A binder to this site must cover exposed hydrophobic side chains while also accommodating the charges packed around them. The target, a bacterial S1 motif domain-containing protein, presents strands and loops on which phenylalanine and leucine lie among arginine, lysine, histidine and acidic residues. All structures described here, and all effects on binding, are computed predictions rather than measurements.

Target sequence: MKRVEEITADIEVGKIYEGRVAKLMDFGAFVNILPGKDGLVHISQISDERVENVSDKLSEGEIVKVKVLEVDKQGRVRLSMKAANE

Starting nanobody (VHH) sequence: EVQLVESGGGVVQPGGSLRLSCAASGFTISDAFMYWYRQAAGIERELIASILSDGDIWYVDSVKGRFTISRDNSENTMYLQMNSLRAEDTGLYYCARLDGYGSNISNMKLYWGQGTLVTVSS

Computed backbone of the complex, before any changes:
């Protein structure tokens, strides 16, 4: 049984998480950083080097280090792999 | 009702220019993650440019420096200015909106327009 605290944990802007790549899209990857909490790593945020194809750099199930850039009013979470490695 | 209507496609010679438009209704374009894709015959759709709600812009290398994505919030319209066109730019051009972001990841998908044809030939 999941703990209630894990389900209700808040995402903090500027915090670095280790998350699991849950879904790949042409424009980026969705990364699970907490139970039930996914964020988008847009293709522009994967690496300091130019990335042409998300699937060349990431795989589903991969663990990645991400920094939270923003949580908007709709609860949409923006993540950055490159900012997490600064 | 969400709708995306592309226009501005046509026939142009190599080195020419076209401006594509993506008129949006049913949502505020500046609040959305918006994309341009293209599809050549027999090939899967290719992401070529994006503009996010915070103004973040990305281009694939093959169009960078030649194409410019923009939006006009008063017209609720996204644009793709295409300069220095090449034969390899020929294809159907689609605008798309990311739908379902911020909800269950399984509901997330791109909502597509119908496309506008660009033909670059001598």
């Amino acid at each position: 049984m999941k703990r209630v605290e894990e389900i209700t944990a808040d995402i903090e802007v500027g915090k670095i998480y280790e998350g699991r790549v849950a879904k790949l899209m042409d424009f980026g990857a969705f990364v699970n950083i907490l139970p039930g909490k996914d964020g988008l790593v847009h293709i522009s945020q994967i690496s300091d080097e130019r990335v042409e194809n998300v699937s060349d750099k990431l795989s589903e199930g991969e663990i990645v280090k991400v920094k939270v850039l923003e949580v908007d009013k709709q609860g949409r979470v923006r993540l950055s792999m490159k900012a997490a490695n600064e | 009702e969400v709708q995306l209507v592309e226009s501005g496609g046509g026939v142009v010679q190599p080195g020419g220019s076209l401006r594509l438009s993506c008129a949006a209704s049913g949502f505020t374009i500046s609040d959305a993650f918006m994309y341009w894709y293209r599809q050549a015959a027999g090939i899967e759709r290719e992401l070529i440019a994006s503009i996010l709600s915070d103004g973040d812009i990305w281009y694939v290398d093959s169009v960078k420096g030649r194409f410019t994505i923009s939006r006009d919030n008063s017209e609720n319209t996204m644009y793709l200015q295409m300069n220095s066109l090449r034969a390899e730019d020929t294809g159907l051009y689609y605008c798309a909106r990311l739908d379902g972001y911020g909800s269950n990841i399984s509901n997330m998908k791109l909502y597509w327009g119908q496309g506008t044809l660009v033909t670059v030939s001598s």

Residues are numbered sequentially along each chain, not by an antibody scheme. In the starting model, the binder's CDR3 covers the target's F30 and reaches K23, D38, L40 and R76. CDR1 meets the target's F27, L40, R76 and R78, while CDR2 lies along H42 to S44 and also reaches R78. Framework residues add contacts with the target's D26, F27, R50 and E52.

## Mutant 1: F33D

F33D, in CDR1, is predicted to leave binding about the same, so the starting design is kept. The phenylalanine rests against the target's L40 and R78, whereas the aspartate forms salt bridges with R76 and R78. The binder's S53 gains a hydrogen bond to R78, but its D54 and D56 lose their bridges to that arginine, so gains and losses may cancel.

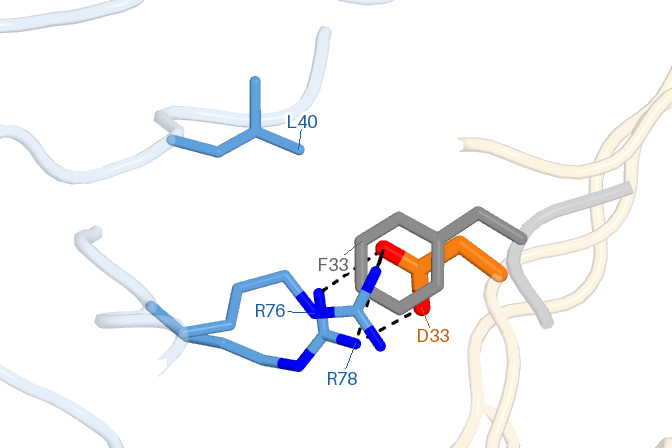
F33D beside target L40, R76 and R78, with the old side chain gray, the new one orange and target residues blue. Each close-up shows one of several predicted models, with close polar atoms joined by dashes; the text counts only contacts that most of the models share.

## Mutant 2: M108A

The CDR3 mutation M108A is predicted to improve binding and is carried forward. Alanine still touches the target's F30, although the methionine's backbone hydrogen bond to the target's K23 is absent from this model. The contacts do not readily explain the gain, but a smaller side chain may let the loop settle more easily.

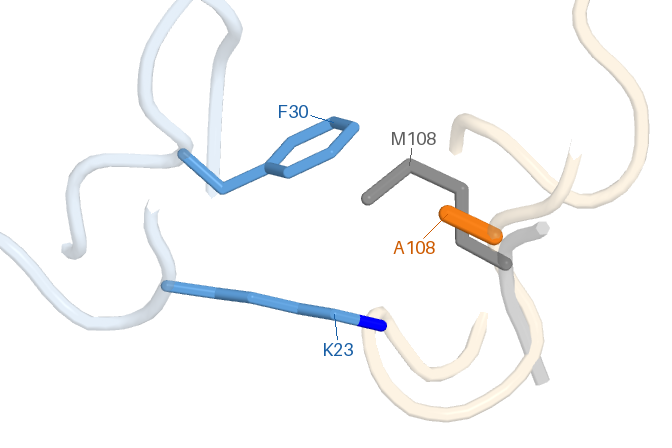
M108A near target K23 and F30.

## Mutant 3: F33A

F33A is predicted to impair binding and is dropped. The ring lies against the target's L40, R76 and R78 in the best design so far, while alanine makes no lasting contact. The binder's L52 and D56 also lose their hold on R78. Truncation probably leaves this patch uncovered, with no charge interaction in return.

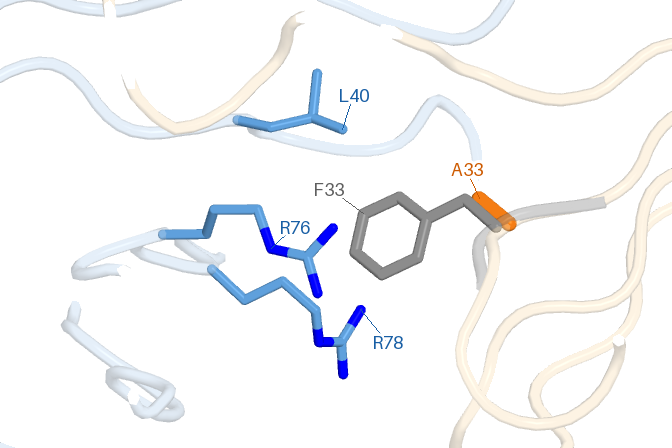
F33A with target L40, R76 and R78.

## Mutant 4: I105N

I105N, in CDR3, is predicted to improve binding and joins M108A in the best design so far. Like isoleucine, asparagine contacts the target's F30 and D38, but a backbone hydrogen bond to the target's K23 gives way to a bond with the main chain of D38. A compact amide plausibly suits this boundary between aromatic and acidic surface.

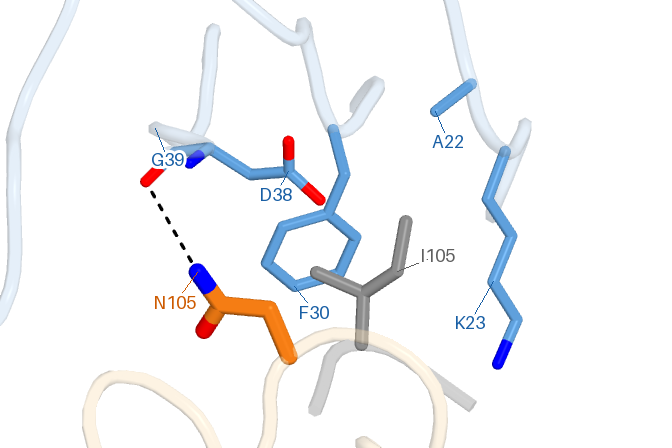
I105N among target A22, K23, F30, D38 and G39.

## Mutant 5: F33D

On the background of M108A and I105N, F33D is predicted to impair binding and is not kept. The aspartate replaces packing against the target's L40 and R78 with a salt bridge to R78, this time without one to R76. Here the charge pair apparently does not repay the loss of the ring.

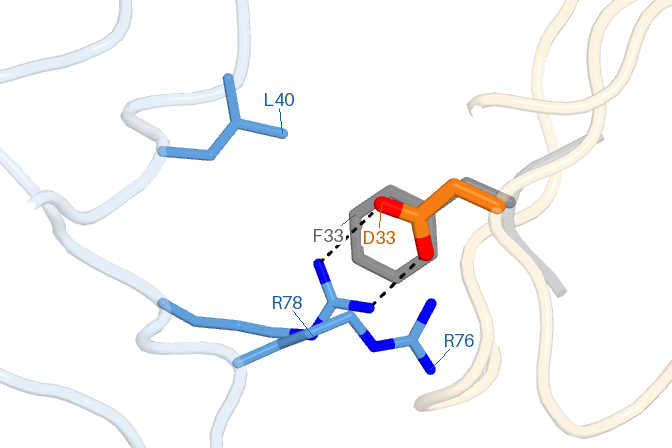
F33D facing target L40, R76 and R78.

## Mutant 6: D31L, L52W, D56N

Together, D31L in CDR1 and L52W and D56N in CDR2 are predicted to impair binding greatly, and none is retained. Position 31 keeps its backbone hydrogen bond to the target's R76. Tryptophan extends beyond leucine's partner, the target's H42, onto L40 and R78, while asparagine loses the hydrogen bond to the target's S44. Crowding or the missing bond could contribute, but their effects cannot be separated.

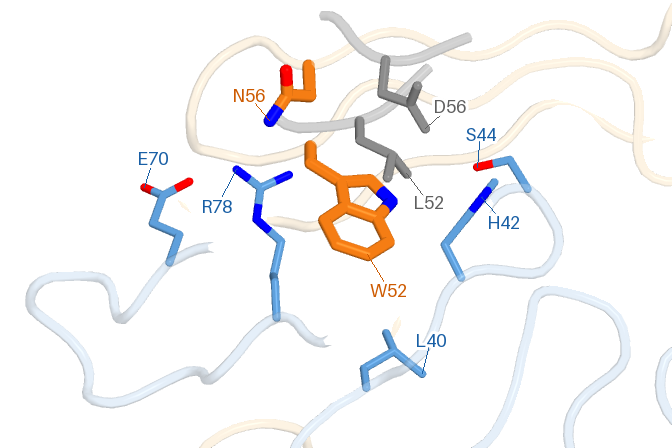
L52W and D56N with target L40, H42, S44, E70 and R78.

## Mutant 7: L52Y, Y101L, N105H

Combining L52Y, Y101L and N105H is predicted to impair binding severely, so the set is discarded. The binder's Y101, in CDR3, covers the target's F30, L40 and R76 and hydrogen bonds to the V77 backbone, whereas leucine only grazes R76. The new Y52 and H105 add hydrogen bonds to the target's H42 and D38, respectively. These additions may be poor compensation for uncovering the hydrophobic patch.

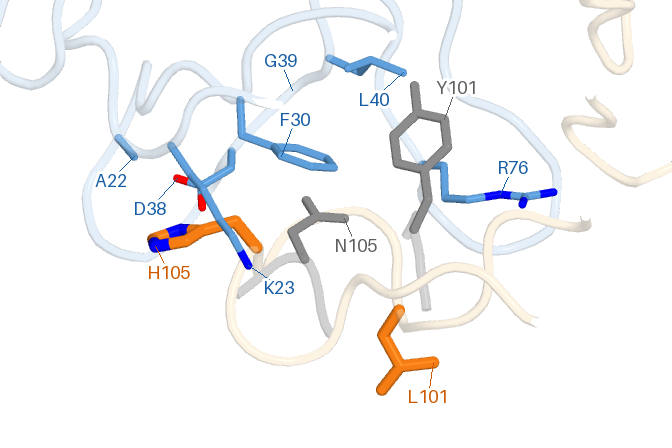
N105H and Y101L with target A22, K23, F30, D38, G39, L40 and R76.

## Mutant 8: L52H

L52H alone is predicted to impair binding greatly, and leucine stays. Histidine preserves contact with the target's H42 and adds a hydrogen bond to R78, so the contacts do not account for the loss. A flat, polar ring may fit this space less well than a branched aliphatic group.

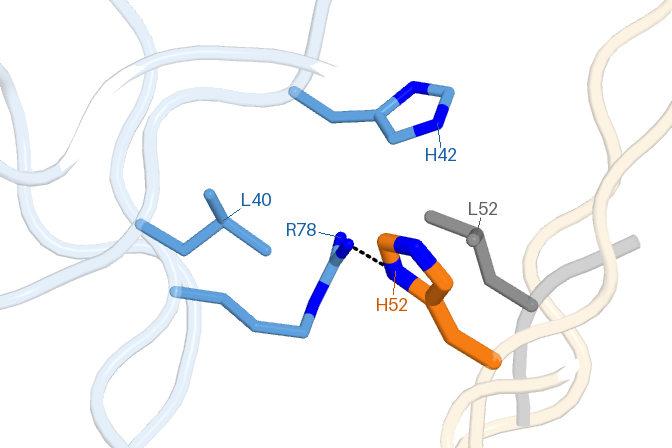
L52H beside target L40, H42 and R78.

## Mutant 9: F33G, L52F, Y101S

The mutant carrying F33G, L52F and Y101S is predicted to impair binding sharply and is set aside. Glycine gives up the target's L40 and R78, and serine merely brushes Q74 and R76 in place of tyrosine's broad contact. The binder's F52 reaches the target's H42 and R78, but the whole nanobody shifts position, perhaps because both rings that covered L40 are gone.

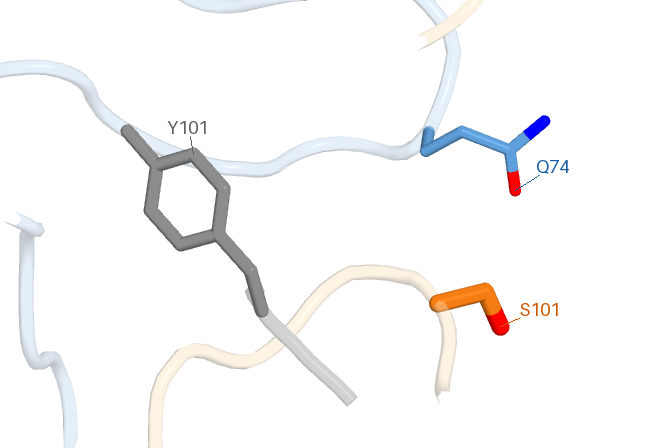
Y101S near target Q74, with the old binder laid onto the new pose.

## Mutant 10: F33D, Y101W, S106A

Together, F33D, Y101W and S106A are predicted to improve binding, and all three enter the best design so far. Tryptophan forgoes tyrosine's hydrogen bond but spreads across the target's F30, L40, R76, V77 and R78. The binder's D33 pairs with R78, and its A106 keeps serine's backbone hydrogen bond to the target's K23. Since F33D alone was unfavorable on this background, the larger ring may supply packing that frees position 33 to carry a charge, although no single mutation can be credited.

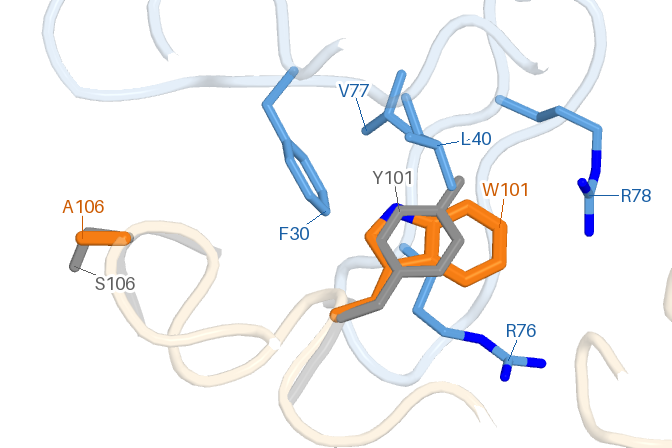
Y101W and S106A with target F30, L40, R76, V77 and R78.

## Mutant 11: D54T

With D54T, in CDR2, predicted binding is essentially unchanged, and aspartate is kept. Threonine still lies against the target's R78, but both the salt bridge to it and the close approach of like charge to the target's E70 disappear. Lost attraction and relieved repulsion may roughly balance.

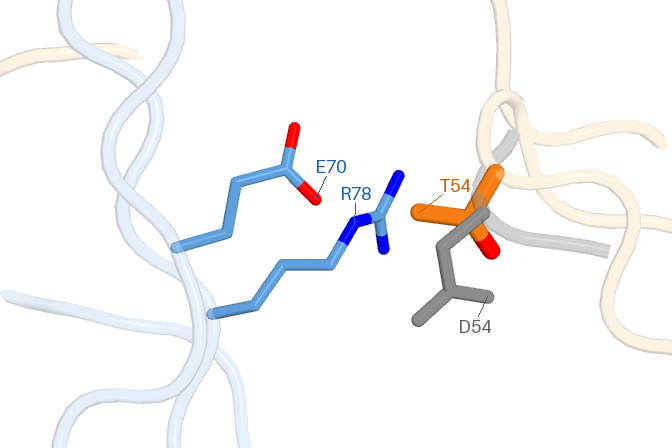
D54T with target E70 and R78.

## Mutant 12: D33T

D33T is predicted to impair binding greatly and is rejected. Threonine loses the salt bridge to the target's R78 and finds no stable partner, while the binder's S53 and D54 also lose contacts with that arginine. The aspartate seems to help organize a polar network around R78.

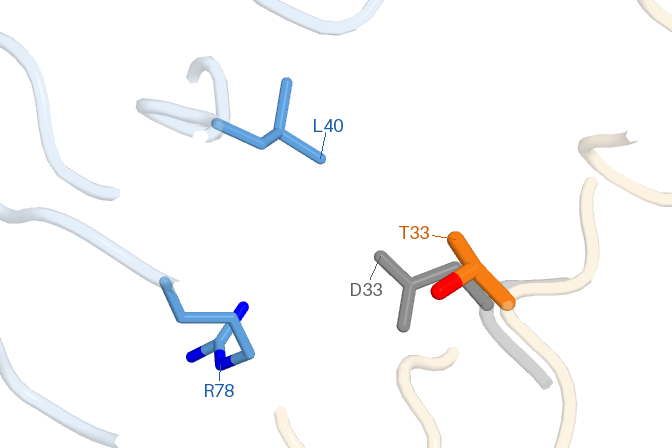
D33T near target L40 and R78.

## Mutant 13: D33Y, Y35W, W101Q

Introducing D33Y, Y35W and W101Q is predicted to impair binding severely, leaving the best design so far unchanged. The binder's Y33 trades the salt bridge for packing against the target's L40 and R78, and its W35 touches the target's H42 as well as F27. Glutamine abandons the whole tryptophan footprint and only skims the target's Q74. Added aromatic surface in CDR1 apparently cannot make up for these losses.

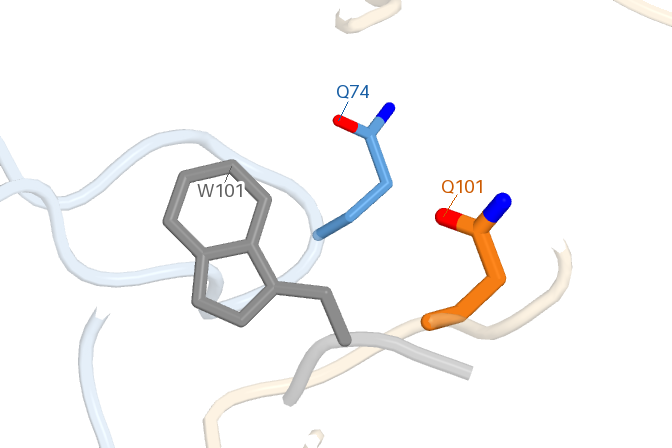
W101Q near target Q74, with the old binder superimposed on the new pose.

## Mutant 14: L52Y

On its own, L52Y is predicted to impair binding greatly and is not adopted. Tyrosine stays against the target's H42 but loses leucine's contact with R78, and the binder's S50 and W58 both disengage from H42. This suggests that the ring disturbs a closely fitted part of CDR2.

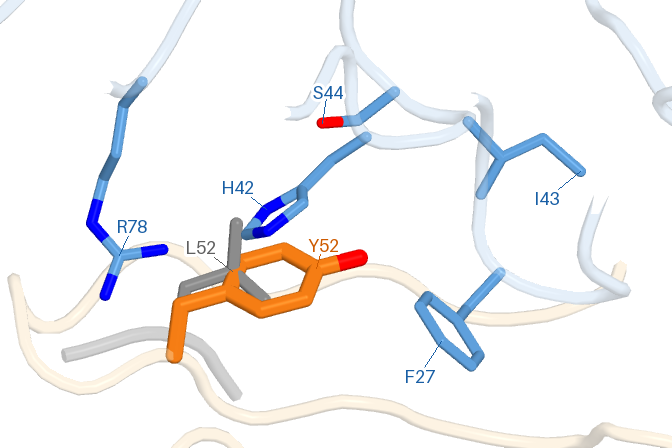
L52Y among target F27, H42, I43, S44 and R78.

## Mutant 15: W101Q

The single mutation W101Q is predicted to impair binding sharply, so tryptophan remains. Glutamine contacts the target's Q74 instead of F30, L40 and R76 to R78, and the binder's L52 and D54 lose their interactions with R78. A flexible amide probably cannot replace a broad ring over hydrophobic and arginine side chains.

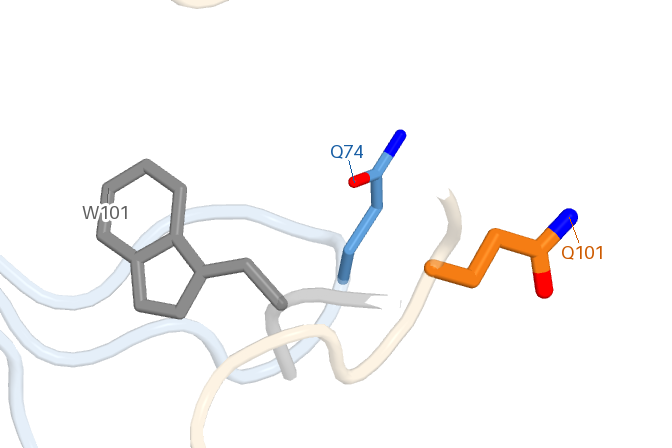
W101Q beside target Q74, with the old binder overlaid on the new pose.

## Mutant 16: Y35F, L98H, G102E

Y35F in CDR1, with L98H and G102E in CDR3, is predicted to impair binding greatly, and all three are dropped. Binder positions 35 and 98 still meet the target's F27, and histidine also reaches F30. Glutamate loses glycine's faint contact with the target's Q74 to R76. Polarity beside the phenylalanines or reduced loop flexibility could be responsible, but the contacts do not settle the matter.

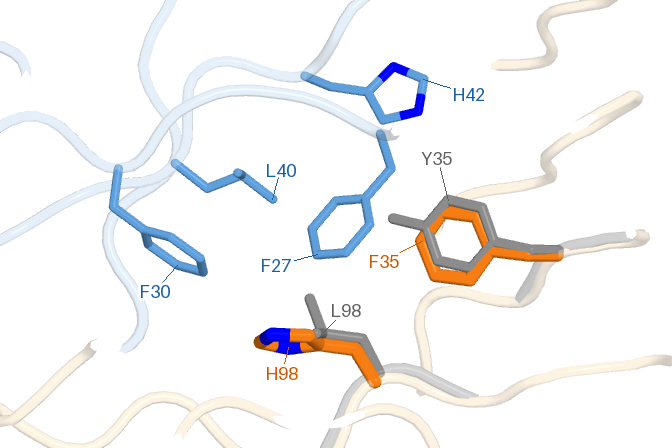
L98H and Y35F with target F27, F30, L40 and H42.

## Mutant 17: W101S

W101S is predicted to impair binding and is not carried forward. Serine has no persistent contact with the target, leaving the tryptophan's patch around F30 and L40 vacant, and the binder's N105 and A108 lose hydrogen bonds. The ring may therefore steady the rest of CDR3. The contacts do not show why serine costs less than glutamine.

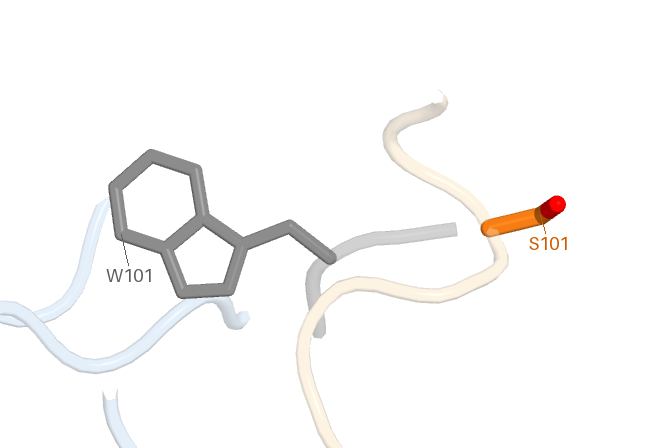
W101S with the old binder laid onto the new pose and no target residue close enough to draw.

## Mutant 18: A108I

A108I is predicted to impair binding, and alanine is retained. Both residues touch the target's F30 and make a backbone hydrogen bond to K23. With isoleucine, however, the binder's N105 leaves the target's F30 and D38 for K23, suggesting that bulk at 108 displaces a neighboring part of the loop.

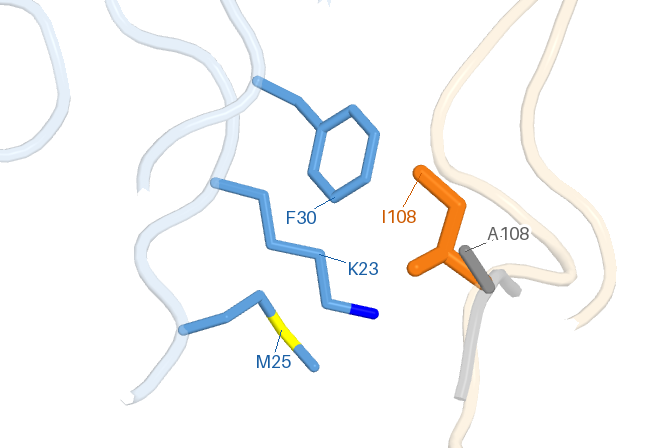
A108I with target K23, M25 and F30.

## Mutant 19: A32G, W101Y, N105Y

The combination of A32G, W101Y and N105Y is predicted to impair binding severely and is discarded. Glycine removes a marginal CDR1 contact with the target's R76, and the binder's Y101 keeps only the target's F30 and R76 from the tryptophan footprint. Its Y105 spreads onto the target's A22 and K23, while its A106 loses the bond to K23. Reduced coverage and crowding may both contribute.

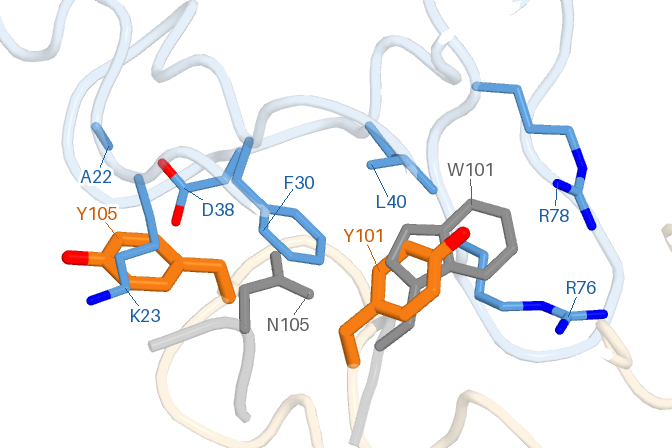
W101Y and N105Y with target A22, K23, F30, D38, L40, R76 and R78.

## The resulting design

The best design overall is mutant 10, which carries F33D, Y101W, I105N, S106A and M108A. It is predicted to bind far better than the starting nanobody, and its interface is modelled with confidence.

Final sequence: EVQLVESGGGVVQPGGSLRLSCAASGFTISDADMYWYRQAAGIERELIASILSDGDIWYVDSVKGRFTISRDNSENTMYLQMNSLRAEDTGLYYCARLDGWGSNNANAKLYWGQGTLVTVSS

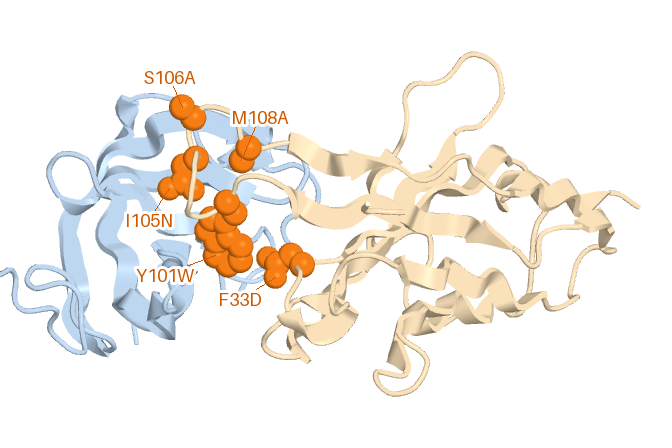
The final complex, with the target pale blue, the binder pale orange and side chains that differ from the start as orange spheres.

The predictions favor a large aromatic residue at binder position 101, with tryptophan spanning the target's F30, L40 and R76 to R78. Alongside that tryptophan, they favor aspartate over threonine at binder position 33, where it joins S53 and D54 around the target's R78. This preference depends on context, since aspartate alone brings no predicted gain over phenylalanine while 101 is tyrosine. The charge at binder position 54 appears dispensable.

Elsewhere the predictions favor modest size: leucine at 52 against the target's H42, asparagine at 105 beside the target's D38, and alanine at 108 over the target's F30. The binder's Y35, L47, L98 and L110 surround the target's F27, and its W58 lies along the target's H42 to S44, although none of these is tested alone. The changes to avoid are rings at 52, smaller polar residues at 101, small neutral residues at 33 and bulk at 108, even where such a change adds a modelled contact.